# Replacements in a nanobody against cytidylate kinase

The target was cytidylate kinase from Nostocales.

Target sequence: MSSKIIIINGPPGVGKSTTAELLAQSFQNSVCIRGDDIKHWIVNRNSKDLTKGLTYINGGACCRNYLQAGYELIVFEYVFTKKADVERFIENCGIKESCFLFTLIAPLSIIKQREKLRFNRKPLGEAVDIAYDDIIKNKSDLGTFIDTEFISPQEVCELIHIRCFPKA

Starting nanobody, numbered sequentially along the chain: QVQLVESGGGLVQSGDSLRLSCTASGRDLFYFIFGWYRQAPGKRRELVADIKILGRTNYADSVKGRFTISRDNTKDTVYLQMNSLKPEDTAVYYCNAYDVINGDNYWGKGTQVTVSS

A model of the two together, with the target as the first chain:
């Protein structure tokens, strides 16, 4: 019906990319954007002042462009730990009412097991702990939480679909 | 917020069948994982079976092939069909509902199942 931007948040290793890809694949005219891809457009990240916040700004702007182009679903997945980052992203989307934020979570031990088993990727170590702790600390600012410990990525997508596209 | 009422327990003989029912009240129950747990005297409460929002089921090894969990969303009711009952199935059976969004567990008061040899 109306176009939507769905933000898939969560600590590294929780399964954001898998969920985001499955959700986008369920729609004919959809876009799936990884914040990490946008972050890595900067070749030499030698100046923190120049790169500050750009992934959230550019991610929001990209989602705005696809929304304005008429795509039914734009899925953006990245790590959001702070209210300010969420606000920065949504401001650049331009239409707050079209934005839905979901935070995927599971017990830290499960996330670490999932992250350790990821094929062809270096373990993220302390970064996982830090992101997890910040997400829990700021839970009230980070949208709807979905506990993924006991449900599959397909079931997570169904929950998101029902919540964002309720039957009349 | 969510109330669970079990029924269907009782005393039966080894080899008999029994069907437990759990009726739930509340809004948005479609998004819950429902399960049956049991607790025999002197033992810890253990999972018997659960059923996910898309109908995917999981069973304890001790009941596979004998028990079947199902849910009827039009009646807000979860069933446990228990076939080929054994004395070791004797326990209080509890209905559980888990809200994956809010992280809340709800428990019924339980229904006694006694299987005589």
């Amino acid at each position: 019906m109306s176009s939507k931007i769905i933000i898939i948040n969560g600590p590294p290793g929780v399964g954001k990319s898998t969920t985001a890809e499955l959700l986008a694949q369920s729609f004919q005219n959809s876009v799936c954007i990884r914040g990490d891809d946008i972050k890595h457009w900067i070749v030499n990240r030698n100046s923190k002042d120049l790169t500050k916040g750009l992934t959230y700004i550019n991610g929001g702007a990209c989602c705005r462009n696809y929304l304005q182009a008429g795509y039914e679903l734009i899925v953006f997945e990245y790590v959001f730990t702070k209210k300010a980052d969420v606000e920065r992203f949504i401001e650049n989307c331009g239409i707050k009412e079209s934005c839905f934020l979901f935070t995927l979570i599971a017990p830290l031990s499960i996330i670490k097991q999932r992250e350790k088993l990821r094929f062809n990727r270096k373990p993220l170590g302390e970064a996982v702990d830090i992101a997890y702790d910040d997400i829990i600390k700021n839970k009230s600012d980070l949208g709807t939480f979905i506990d993924t410990e006991f449900i599959s990525p397909q079931e997570v997508c169904e929950l998101i679909h029902i919540r964002c596209f309720p039957k009349a | 917020q969510v109330q669970l009422v079990e029924s269907g327990g009782g005393l039966v003989q080894s080899g008999d069948s029994l069907r437990l029912s759990c009726t739930a009240s509340g809004r948005d129950l479609f998004y819950f994982i429902f399960g049956w747990y049991r607790q025999a005297p002197g033992k810890r409460r253990e999972l018997v079976a659960d059923i996910k929002i898309l109908g995917r089921t999981n069973y304890a090894d001790s009941v596979k092939g004998r028990f079947t969990i199902s849910r009827d969303n039009t009646k807000d009711t979860v069933y446990l069909q228990m076939n080929s009952l054994k004395p070791e199935d004797t326990a209080v059976y509890y209905c559980n509902a888990y809200d994956v969004i809010n992280g809340d567990n709800y428990w019924g008061k339980g229904t006694q199942v006694t299987v005589s040899s």

All structures and binding effects here came from computed models of the complex and were not measured.

## 1. Ile33, Leu54 and Tyr98

Ile33 to Phe, Leu54 to Gln and Tyr98 to Lys in the nanobody were together predicted to diminish binding. Originally, Ile33 lay against target Phe150 and Ile151, Leu54 against target Glu155 and Glu158, and Tyr98 hydrogen-bonded to target Asp147. The variant could not be placed reliably, and no single replacement could be blamed. The starting nanobody remained the working design.

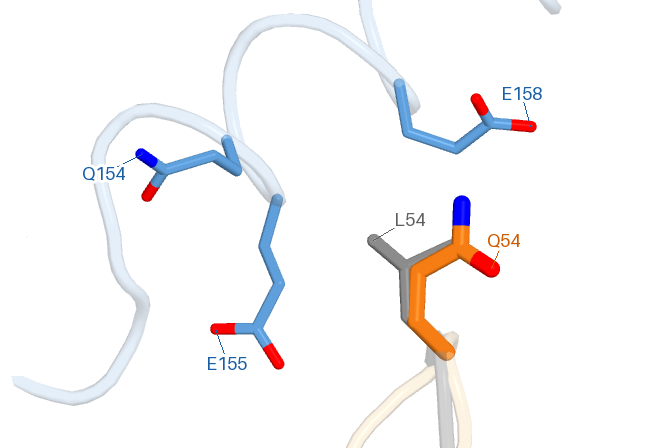
Leu54 to Gln, overlaid on the earlier pose, with the old side chain gray, the new one orange and target Gln154, Glu155 and Glu158 blue. In every panel, a dashed line is a polar contact in that particular model; a bond that most other predictions lack is treated as absent in the text.

## 2. Tyr31

Tyr31 to Pro was predicted to boost binding and was kept. In CDR1, tyrosine had rested on target Leu159 and Ile162. Proline only grazed Leu159, but the neighbouring binder Phe30 gained contact with it. A smaller, stiffer residue may have helped the loop settle against this hydrophobic part of the helix.

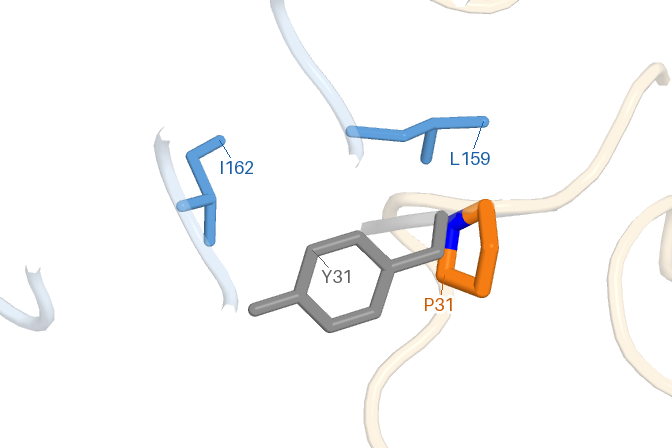
Tyr31 to Pro beside target Leu159 and Ile162.

## 3. Lys52

Lys52 to Arg had a strongly negative predicted effect and was dropped. The CDR2 lysine had only brushed target Phe150 and Glu155, yet the variant had no dependable pose. Since the charge was preserved, arginine's larger, flatter end group may have fitted poorly.

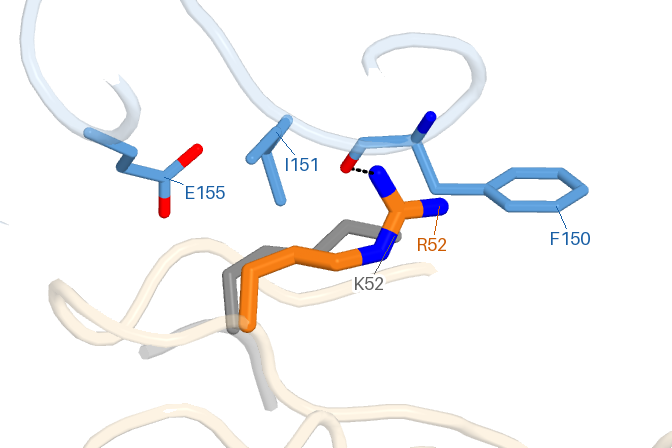
Lys52 to Arg near target Phe150, Ile151 and Glu155.

## 4. Arg56, Tyr98 and Asn102

Combining Arg56 to Asn, Tyr98 to Arg and Asn102 to Ser was predicted to diminish binding greatly, so the working design stood. Arg56 had formed a salt bridge with target Glu155 and Tyr98 a hydrogen bond with target Asp147, while Asn102 had no consistent partner. Losing either polar interaction could have mattered, but the new complex was too uncertain to tell.

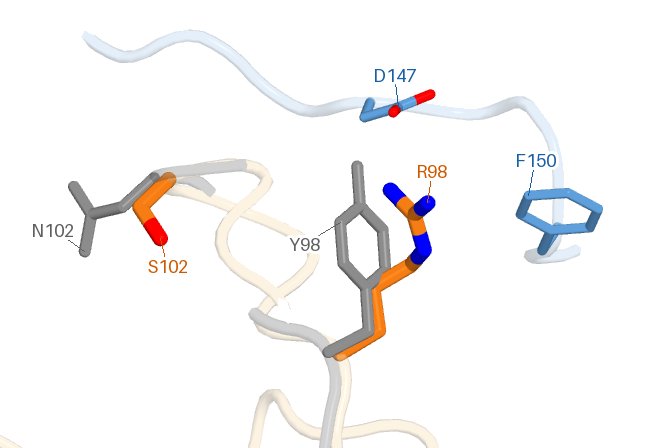
Tyr98 to Arg and Asn102 to Ser, with target Asp147 and Phe150.

## 5. Ile33

For Ile33 to Glu, the predicted effect was strongly negative, and isoleucine stayed. It had leaned on target Phe150 and Ile151, both nonpolar. No trustworthy pose emerged with glutamate, plausibly because a carboxylate would have given up water there without finding a polar partner.

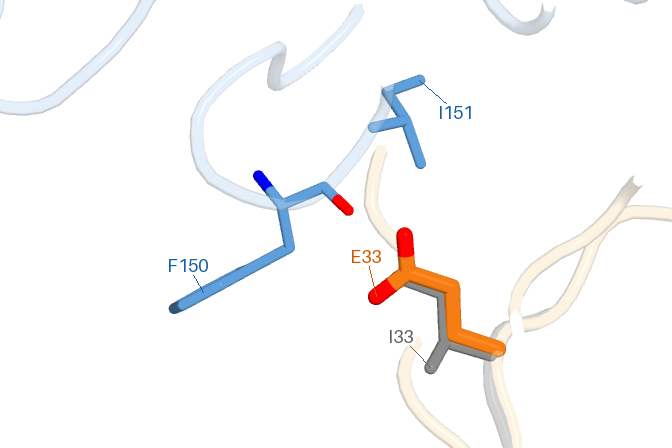
Ile33 to Glu, overlaid on the earlier pose, with target Phe150 and Ile151.

## 6. Gly103

Gly103 to Met had a positive predicted effect and entered the working design. The CDR3 glycine had made no lasting contact, whereas methionine reached target Phe145 and Asp147. Its long, flexible side chain suits an aromatic neighbour and probably helped by extending the interface along this strand.

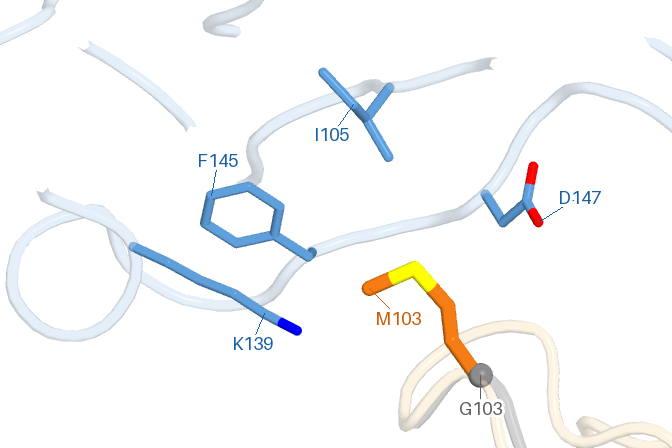
Gly103 to Met among target Ile105, Lys139, Phe145 and Asp147.

## 7. Ile101

Ile101 to Arg was predicted to diminish binding sharply and was discarded. Isoleucine had sat against target Arg163, so the replacement may have brought like charges together. The variant's placement was too doubtful to confirm this.

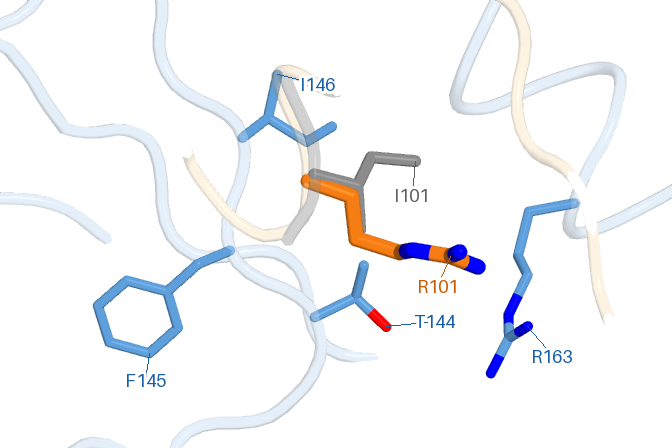
Ile101 to Arg with target Thr144, Phe145, Ile146 and Arg163.

## 8. Tyr98

The predicted effect of Tyr98 to Glu was strongly negative, leaving the working design unchanged. Tyrosine had both touched target Asp147 and hydrogen-bonded to it. The variant gave no reliable pose, but exchanging a hydrogen-bond donor for a negative charge beside an aspartate offered a likely explanation.

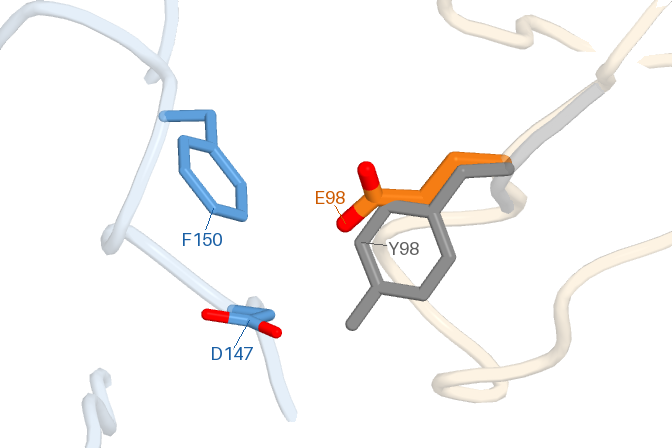
Tyr98 to Glu near target Asp147 and Phe150.

## 9. Phe30, Leu54 and Arg56

A variant with Phe30 to Trp, Leu54 to Ala and Arg56 to Ser was predicted to diminish binding greatly and was set aside. All three had engaged the target helix: Phe30 at Leu159 and Ile162, Leu54 at Glu155 and Glu158, and Arg56 through its salt bridge to Glu155. Added bulk, reduced packing or lost charge could each have contributed, and there was no credible pose to inspect.

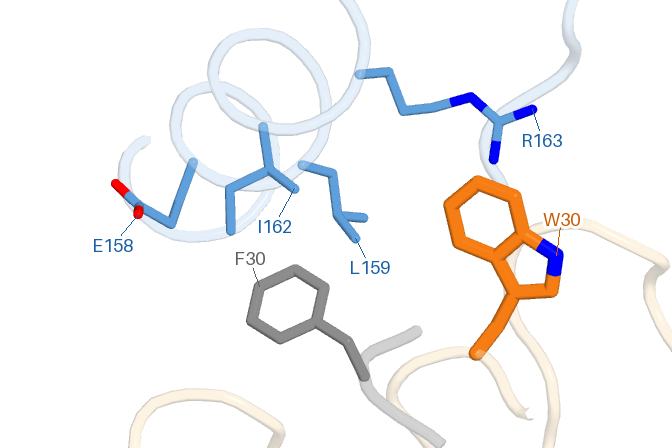
Phe30 to Trp, overlaid on the earlier pose, with target Glu158, Leu159, Ile162 and Arg163.

## 10. Phe30, Ile53, Val100 and Asn105

Together, Phe30 to Arg, Ile53 to Pro, Val100 to Pro and Asn105 to His were predicted to boost binding, and all were carried forward. Arg30 kept contact with target Ile162 but not Leu159, and Pro53 with target Leu159 but not Ile151. Pro100 preserved the backbone hydrogen bond to target Asp147 and the contact with Ile151, and also reached Leu159. Binder position 105 stayed out of steady contact.

Elsewhere, binder Pro31 settled onto target Leu159. Target Phe150 lost its contact with binder Ile33 but gained one with Lys52, and its backbone accepted a hydrogen bond from Arg56. The prolines may have held their loops in a suitable shape, although no replacement was tested alone.

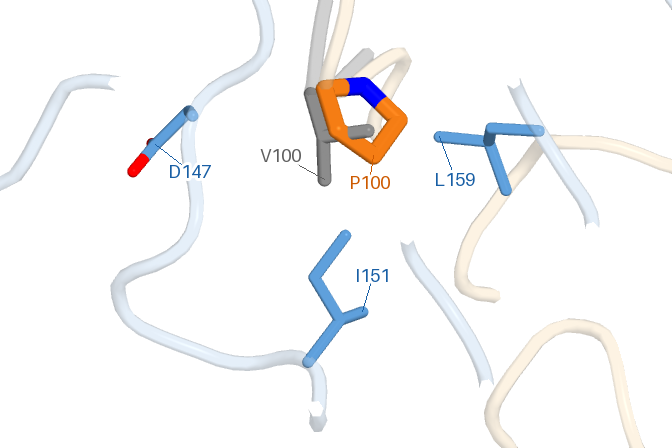
Val100 to Pro with target Asp147, Ile151 and Leu159.

## 11. Ile33, Tyr98, Pro100 and Ile101

Ile33 to Leu, Tyr98 to Thr, Pro100 to Glu and Ile101 to Gly had a strongly negative predicted effect, and none was retained. The nanobody shifted, and its positions 33, 98 and 100 disengaged, giving up packing on target Ile151 and the hydrogen bonds to Asp147. Binder Lys52 also left target Phe150 and Glu155.

Position 101 traded packing on target Leu159 for a backbone hydrogen bond with Phe145. Binder Pro31 moved from target Leu159 to Arg163, while Arg30 met target Lys167 and Leu54 met target Leu159. These new contacts apparently could not compensate for those lost.

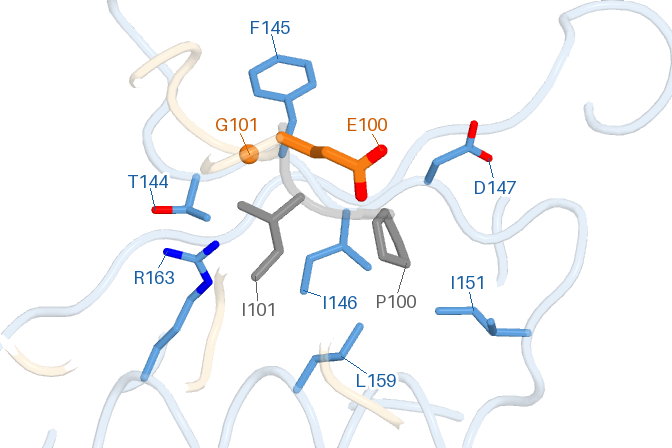
Ile101 to Gly and Pro100 to Glu, with target residues including Phe145, Asp147, Ile151 and Leu159.

## 12. Pro53, Leu54 and Met103

Pro53 to Met, Leu54 to Ile and Met103 to Leu were predicted to diminish binding substantially and were not adopted. Met53 touched more of the target than proline had, adding Ile151, Glu155 and Glu158 to Leu159. Ile54 no longer reached target Gln154, Leu103 still met target Asp147, and binder Pro31 lost target Leu159. These modest losses did not readily explain so large an effect.

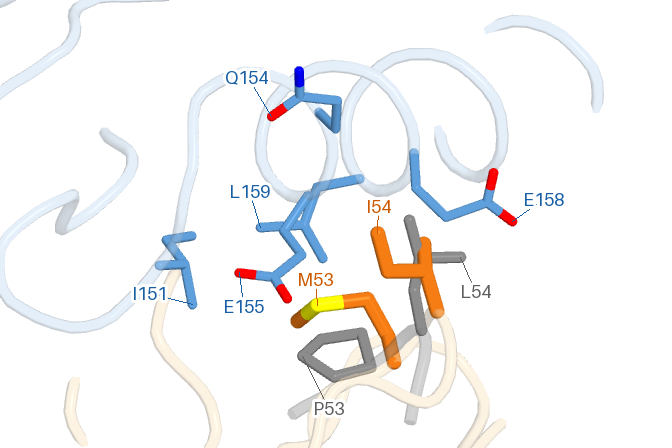
Pro53 to Met and Leu54 to Ile beside target Ile151, Gln154, Glu155, Glu158 and Leu159.

## 13. Asp104

Asp104 to Glu was predicted to be roughly neutral, and the working design kept aspartate. Neither residue engaged the target consistently, and the charge was the same.

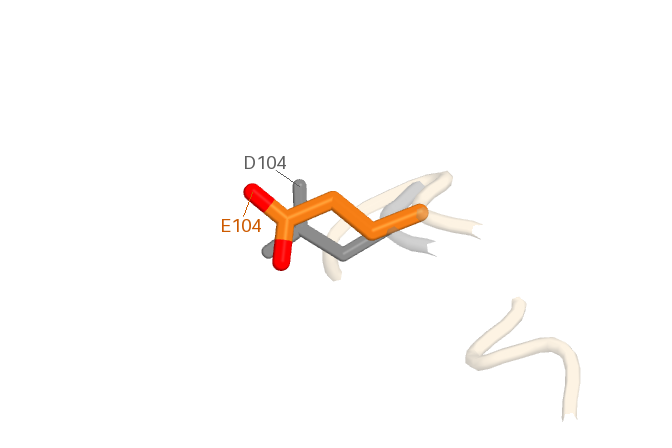
Asp104 to Glu, with no target residue close enough to draw.

## 14. Lys52

With Lys52 to Leu, the predicted effect was strongly negative, so lysine remained. It had lain against target Phe150 and Glu155, whereas the variant could not be positioned with confidence. Since arginine had also fared badly, the site may have favored a slender chain and a positive tip together.

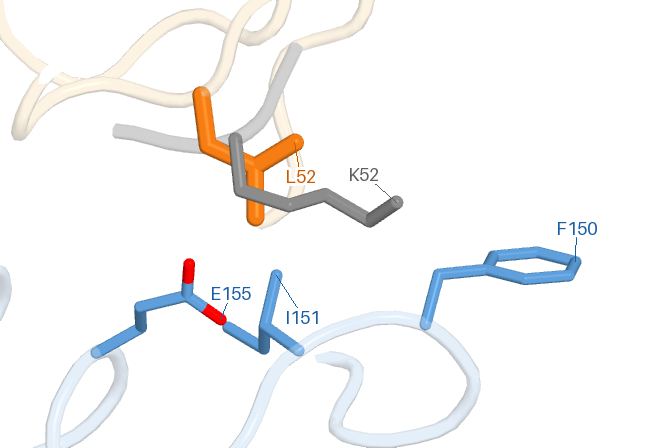
Lys52 to Leu near target Phe150, Ile151 and Glu155.

## 15. Asp28, Leu29 and Phe34

Asp28 to Pro, Leu29 to Ile and Phe34 to Leu were predicted to boost binding and joined the working design. Of the old residues, only Asp28 had even skimmed the target, at Ile162, and none of the new ones made steady contact. However, binder Arg30 gained a salt bridge with target Glu158. The benefit was probably indirect, through reshaping CDR1 or removing a competing negative charge near Arg30, and could not be assigned to one replacement.

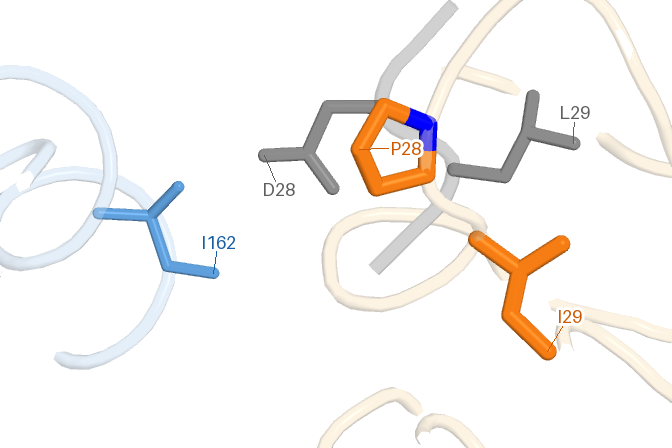
Asp28 to Pro and Leu29 to Ile, with target Ile162.

## 16. Arg30, Pro53 and Asn102

The predicted effect of Arg30 to Lys, Pro53 to Ile and Asn102 to Leu was negative, and the variant was dropped. Lys30 kept the salt bridge to target Glu158 and the contact with Ile162, Ile53 still met target Leu159, and position 102 remained unengaged. The losses lay nearby: binder Lys52 left target Phe150, and Arg56 lost its hydrogen bond to that residue's backbone. Those contacts had arrived in the variant that introduced Pro53, suggesting, without proving, that proline organised CDR2.

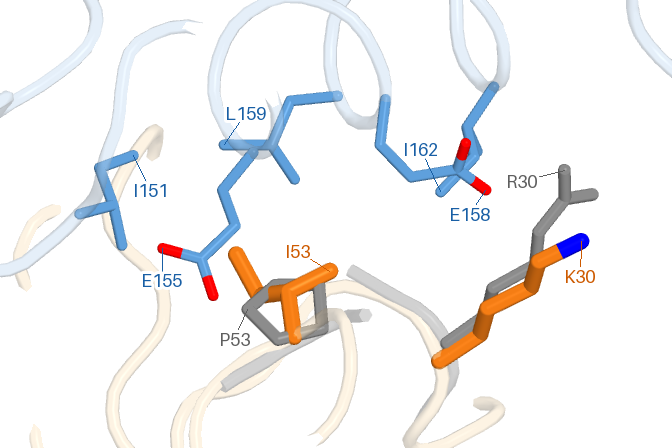
Pro53 to Ile and Arg30 to Lys with target Ile151, Glu155, Glu158, Leu159 and Ile162.

## The final design and what the predictions favored

Variant 15 was the best overall, with a confidently modelled interface and a large predicted boost in binding over the start. It carried the replacements from variants 2, 6, 10 and 15.

Final sequence: QVQLVESGGGLVQSGDSLRLSCTASGRPIRPFILGWYRQAPGKRRELVADIKPLGRTNYADSVKGRFTISRDNTKDTVYLQMNSLKPEDTAVYYCNAYDPINMDHYWGKGTQVTVSS

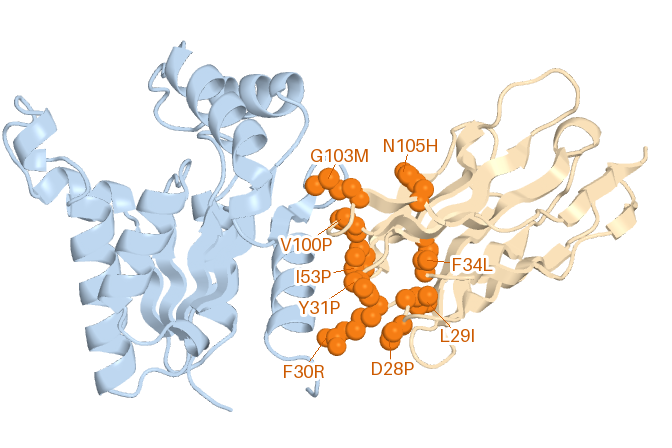
The final complex, with the target pale blue, the binder pale orange and side chains that differ from the start as orange spheres.

The predictions favored a binder that covered the target's nonpolar Phe145, Phe150, Ile151, Leu159 and Ile162 while supplying partners for nearby acidic residues. Along the target strand, that meant a hydrogen-bonding Tyr98 and a backbone bond from position 100, both to target Asp147, with Met103 reaching target Phe145. Nonpolar binder residues at 33, 53, 100 and 101 covered target Ile151 and Leu159.

Along the helix, the models favored positive side chains: Arg30 for target Glu158, Arg56 for target Glu155, and specifically lysine at 52, with Leu54 packed alongside. Prolines at 31, 53, 100 and 28 accompanied predicted gains, though only Pro31 was tested alone.

The predictions argued against glutamate at binder positions 33 or 98, arginine at 101, and arginine or leucine at 52. Combined replacements that removed Tyr98, Leu54 or Arg56 also fared poorly, and extra contacts did not by themselves ensure better predicted binding.